Researcher: The target is ubiquitin-related modifier 1 homolog.

Target sequence: MVWVYLQFSGGLETLFDNVKSHKVDIPSKKPDRTTVKSVVSYIQKKMLKKNPEMFLKGKELRPGILVLINDIDWELGGKEECIVESNDVVLFLSTLHGG

Starting binder: DRRRERLRELAEYVKTKKAEVREIKDPEERRQLQKAIIVFAARQFLAIARPDIEDDPELLEEAREAADAFFDSEEERAFFRLQIRAAVERLARQ

All structures and outcomes here are computed predictions, plausible but untested by experiment.

What does the first step, L33Q in the binder, do?

Modeller: It is predicted to stabilize the complex. Leu33, in helix 2, has no steady target contact. Glutamine's amide hydrogen-bonds to the backbone of target Ser94 and Leu96, and the side chain rests against Leu96, probably anchoring the target's tail. Binder Lys17 and Glu20 also gain hydrogen bonds to target His97. This becomes the baseline.

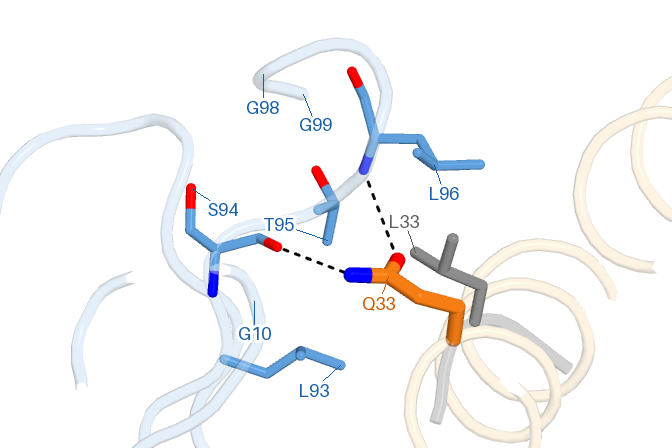
L33Q near target Ser94 and Leu96, with the old side chain gray, the new orange and target residues blue. Each close-up shows one of several predicted models, with close polar atoms joined by dashes; only those that persist from model to model count as bonds in the text.

Researcher: What about I37V, D55S and F79M together?

Modeller: Predicted affinity is higher, and all three join the baseline. Binder positions 37 and 55 make no steady contact either way, while Met79 in helix 4 meets target Asp71 as phenylalanine does. Elsewhere, binder Glu28 gains a salt bridge to target Lys20 and packing on target Leu68 grows, though binder Lys17 loses its hydrogen bond. No single edit can be credited.

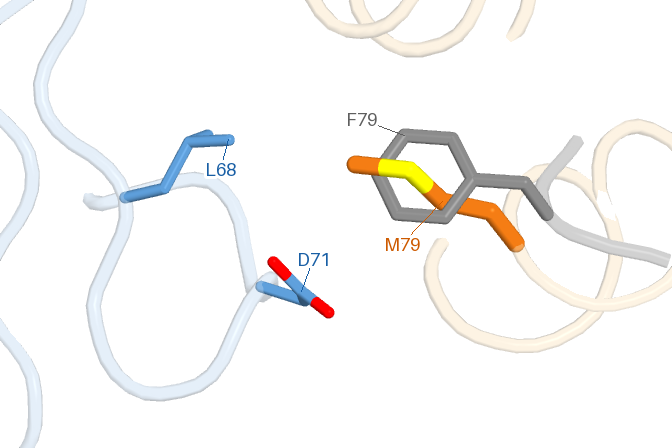
F79M beside target Leu68 and Asp71.

Researcher: And K17Q?

Modeller: It is computed to be neutral, so the baseline stays. Either side chain only grazes target His97 from helix 1.

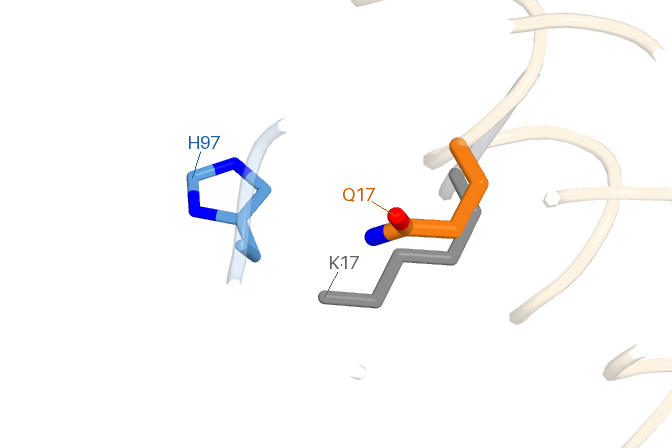
K17Q beside target His97.

Researcher: How does Q32N fare?

Modeller: Predicted affinity is about the same. Gln32 in helix 2 lies against target Ser9 and Leu91. The shorter asparagine keeps both, adding a hydrogen bond to Ser9 and contact with target Leu93, without evident benefit. The baseline keeps glutamine.

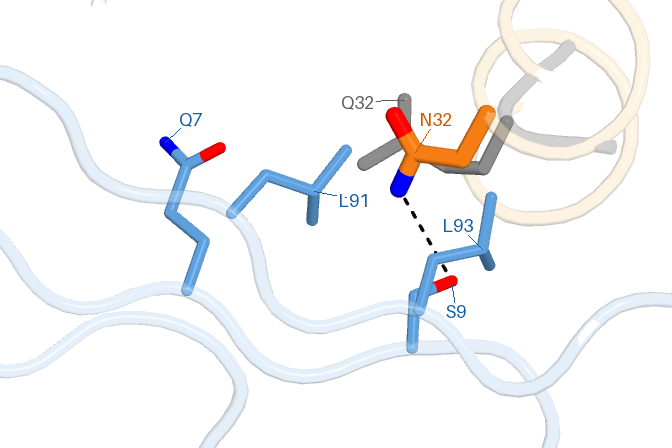
Q32N with target Ser9, Leu91 and Leu93.

Researcher: What does Q83E do?

Modeller: It is predicted to destabilize the complex greatly. Gln83 in helix 4 hydrogen-bonds to the backbone of target Asp71 and Asp73. Glutamate keeps only the Asp73 bond, touches target Ile72 and brings negative charge close to Asp73. Losing the amide donor and adding repulsion probably explain the drop.

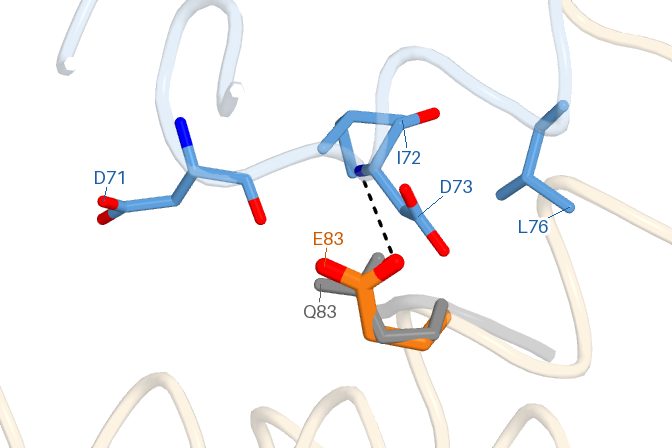
Q83E with target Asp71, Ile72 and Asp73.

Researcher: And Y13W, E28V and E76L?

Modeller: This step is computed to be unfavorable. Binder positions 13 and 76 have no steady target contact before or after. Val28 in helix 2 gives up the salt bridge to target Lys20, and binder Ala92 and Arg93 lose contacts too. The cost cannot be assigned to one edit.

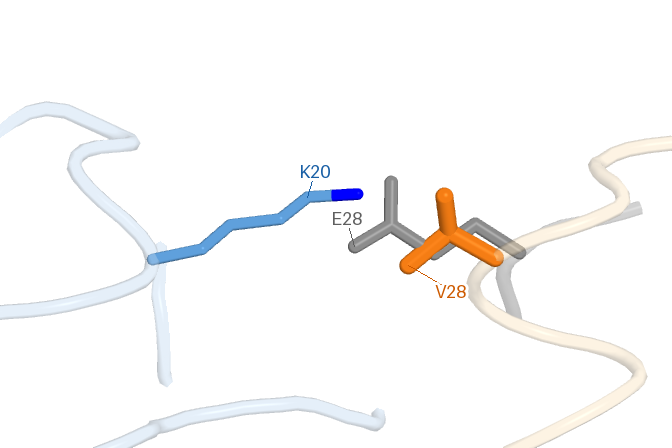
E28V beside target Lys20.

Researcher: What about E28D, R43Y and Q94A?

Modeller: Predicted affinity is much lower. Arg43 in helix 2 forms salt bridges with target Asp73 and Glu75. Tyrosine hydrogen-bonds to Asp73 and touches target Leu76, but lacks the charge, which may matter on this acidic patch. Binder Asp28 also barely reaches target Lys20, and binder Ala94 loses glutamine's contact with target Gly77.

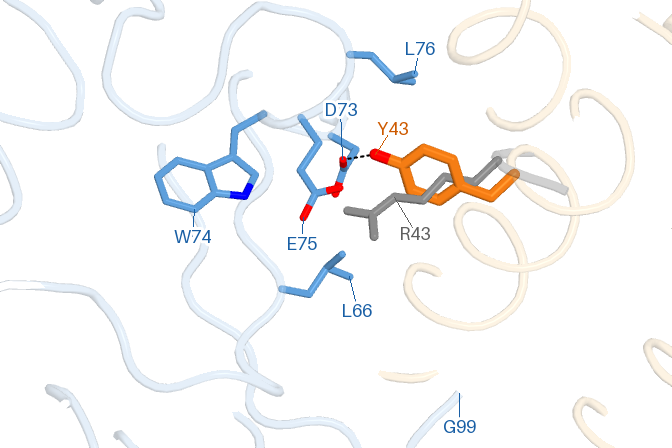
R43Y with target Asp73, Glu75 and Leu76.

Researcher: How do F40Y, R43K and R93N fare?

Modeller: They are predicted to destabilize the complex. Binder Lys43 keeps both salt bridges, but Tyr40 loses phenylalanine's packing against target Thr95 and Gly99. In the binder's terminal loop, Asn93 loses arginine's salt bridges to target Glu85 and Asp88 and its backbone hydrogen bond with target Ile83, a plausible source of the cost.

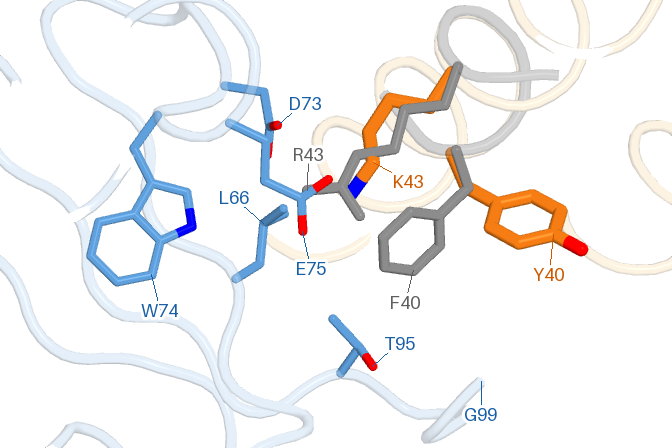
R43K and F40Y with target Asp73, Glu75, Thr95 and Gly99.

Researcher: And R77Q?

Modeller: Predicted affinity is essentially unchanged, and the baseline stands. Neither residue at this helix 4 position steadily contacts the target.

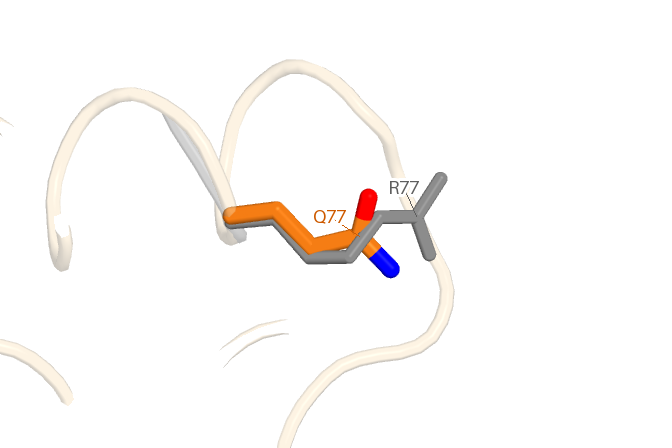
R77Q, with no target residue near enough to draw.

Researcher: What does F40W do?

Modeller: It is computed to be neutral and is not kept. The bulkier tryptophan in helix 2 loses the packing against target Thr95 and Gly99, suggesting that those contacts are dispensable.

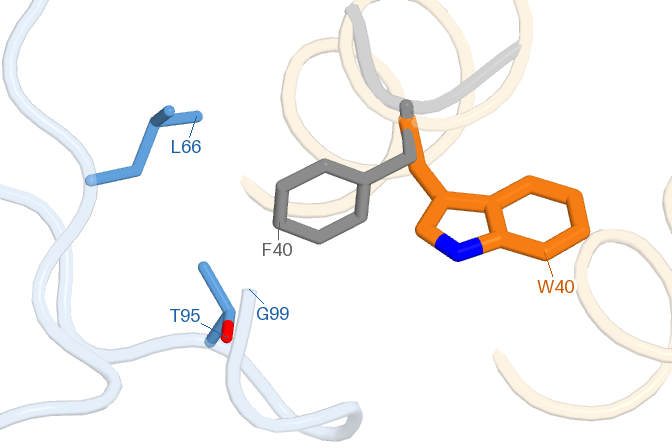
F40W with target Leu66, Thr95 and Gly99.

Researcher: What about K17P, R43Q and A86K?

Modeller: Together they are computed to be unfavorable. Binder Gln43 replaces arginine's salt bridges with a hydrogen bond to target Asp73. Binder Lys86 meets target Ile72 as alanine does. Pro17 still grazes target His97, though proline may strain the binder's helix 1. Lost charge and strain could both contribute.

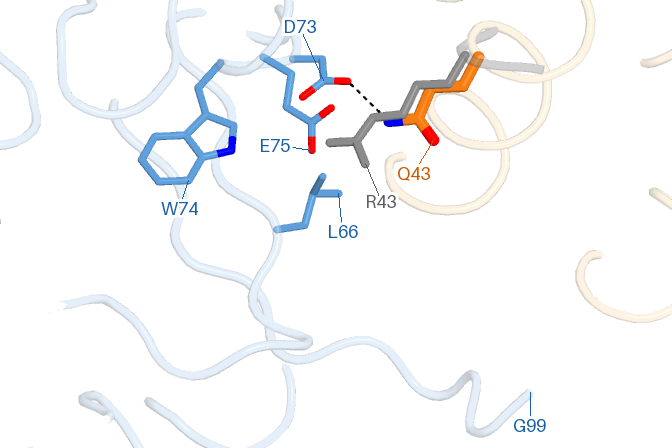
R43Q with target Asp73 and Glu75.

Researcher: And E28Q?

Modeller: Predicted affinity holds about level, leaving the baseline as it is. The neutral amide loses the salt bridge and scarcely reaches target Lys20, so that pairing seems to add little. Its loss alone probably doesn't explain the steps containing E28V or E28D.

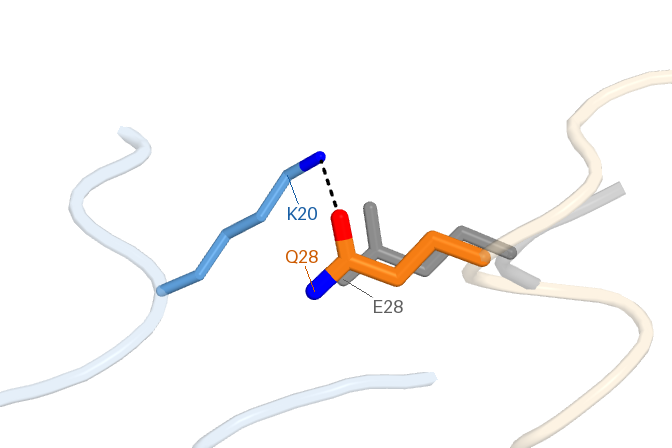
E28Q beside target Lys20.

Researcher: How do K35R, R43Y and L82F fare?

Modeller: They are computed to be strongly unfavorable. In the baseline, Lys35 pairs with target Asp71 and lies against target Leu68, Arg43 bridges the acidic patch, and Leu82 touches target Asp71 and Ile72. The variant cannot be placed reliably, so its contacts are unknown. Added bulk and lost charge are possible causes.

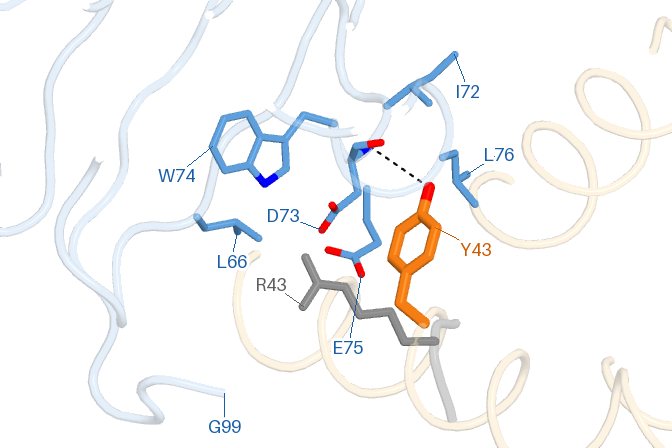
R43Y with target Ile72, Asp73 and Glu75.

Researcher: What about F40I, L82R and A92K?

Modeller: Predicted affinity is lower. Binder Ile40 only brushes target Thr95, Arg82 in helix 4 largely loses target Asp71 and Ile72, and binder Lys92 loses alanine's contact with target Leu76. Long, charged side chains may suit Ile72 and Leu76 poorly, but neither edit is isolated.

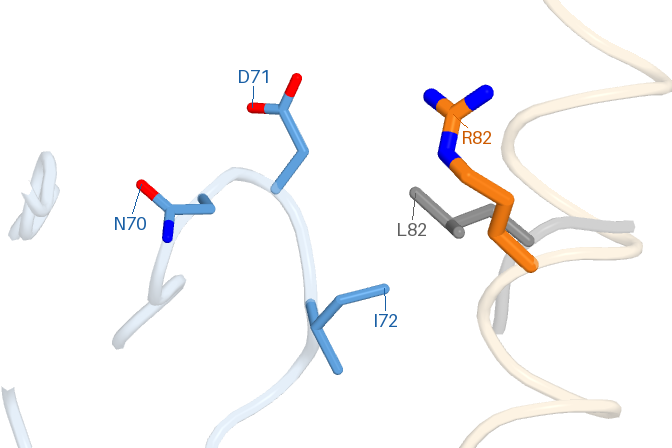
L82R with target Asn70, Asp71 and Ile72.

Researcher: And V21A, E28N and E29Q?

Modeller: This step is predicted to destabilize the complex greatly. Binder Ala21 loses a faint contact with target Leu96, binder Asn28 loses target Lys20, and binder Gln29 only skims the region around target Gly10. Binder Arg93 also loses its backbone hydrogen bond. Given the neutral E28Q, these contacts don't readily explain so large a drop.

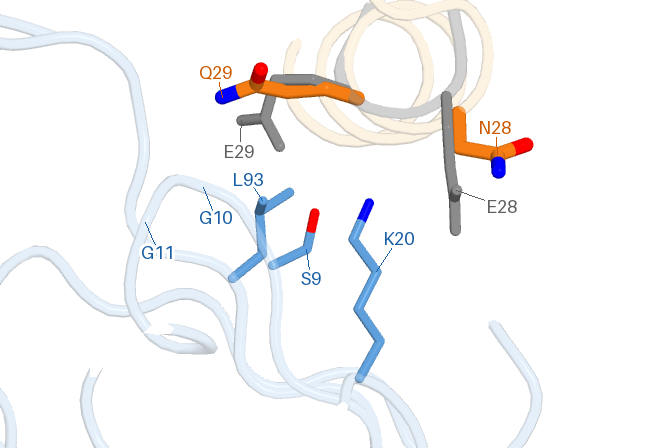
E29Q and E28N with target Ser9, Gly10 and Lys20.

Researcher: What do Q33R, V37I and L46F do?

Modeller: Predicted affinity is far lower, and no reliable binding arrangement emerges. All three sit in helix 2. Ile37 restores the starting residue, and Leu46 only grazes target Leu76 in the baseline. Replacing binder Gln33, with its bonds to the target backbone, is a plausible but unproven cause.

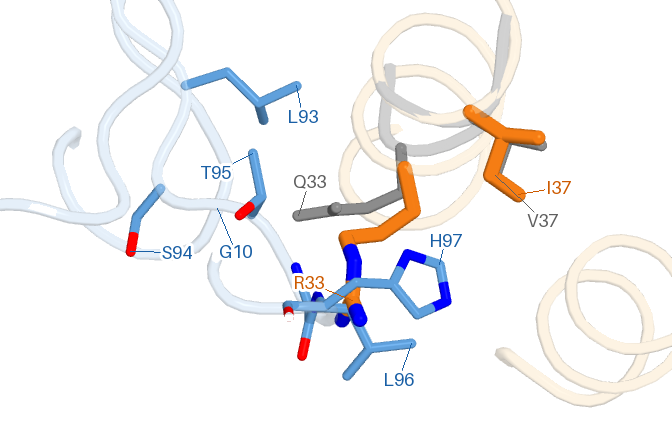
Q33R and V37I near target Ser94 and Leu96, with the variant laid onto the baseline's pose.

Researcher: What about I24W, Q32S and R43K?

Modeller: They are computed to be very unfavorable. Binder Lys43 keeps the salt bridges, binder Ser32 hydrogen-bonds to target Ser9, and Trp24, in a binder loop, loses a slight contact with target Leu96. Binder Gln33 loses its bonds to the target backbone, and binder Ala36 its contact with target Thr95, suggesting a disturbed hold on the tail.

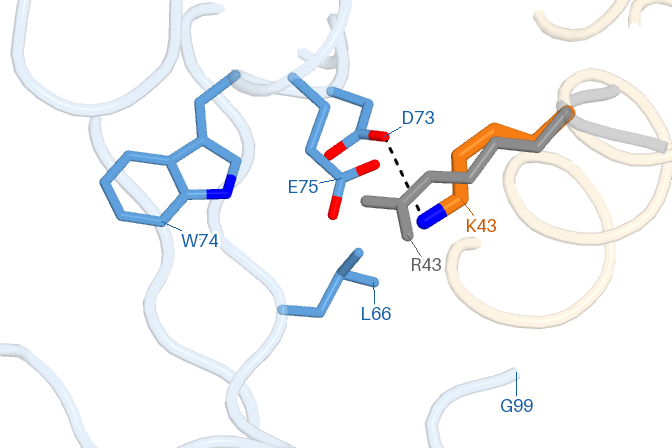
R43K with target Asp73 and Glu75.

Researcher: And D26E, A36K and L91A?

Modeller: They are predicted to destabilize the complex severely, and the variant's placement is uncertain. Binder loop residues Asp26 and Leu91 hardly reach the target in the baseline, whereas Ala36 in helix 2 sits against target Thr95. Lysine may not fit there, though the other edits could contribute.

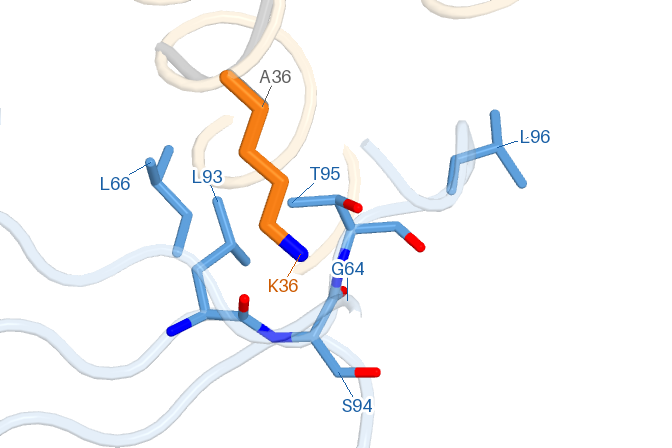
A36K near target Leu66 and Thr95, with the variant laid onto the baseline's pose.

Researcher: Which design is best overall?

Modeller: The baseline carrying L33Q, I37V, D55S and F79M, whose predicted affinity is far higher than the starting binder's.

Final sequence: DRRRERLRELAEYVKTKKAEVREIKDPEERRQQQKAVIVFAARQFLAIARPDIESDPELLEEAREAADAFFDSEEERAMFRLQIRAAVERLARQ

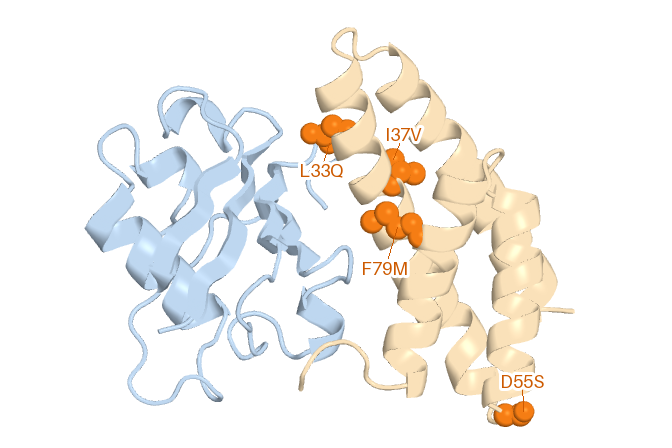
The final complex, with the target pale blue, the binder pale orange and side chains that differ from the start as orange spheres.

Researcher: What does this target want from a binder?

Modeller: The predictions most clearly favor glutamine at binder positions 33 and 83, where neutral amides hydrogen-bond to the target backbone. Less directly, from combined edits, they favor positive side chains at 35, 43 and 93 facing the target's acidic residues, a small one at 36, and nonpolar ones at 82 and 92. They tolerate the single edits at 17, 28, 32, 40 and 77, so gaining or losing a contact need not matter. They disfavor negative charge at 83 and, more tentatively, bulk at 36, charge at 82 or 92, and removing the charge at 43 or 93.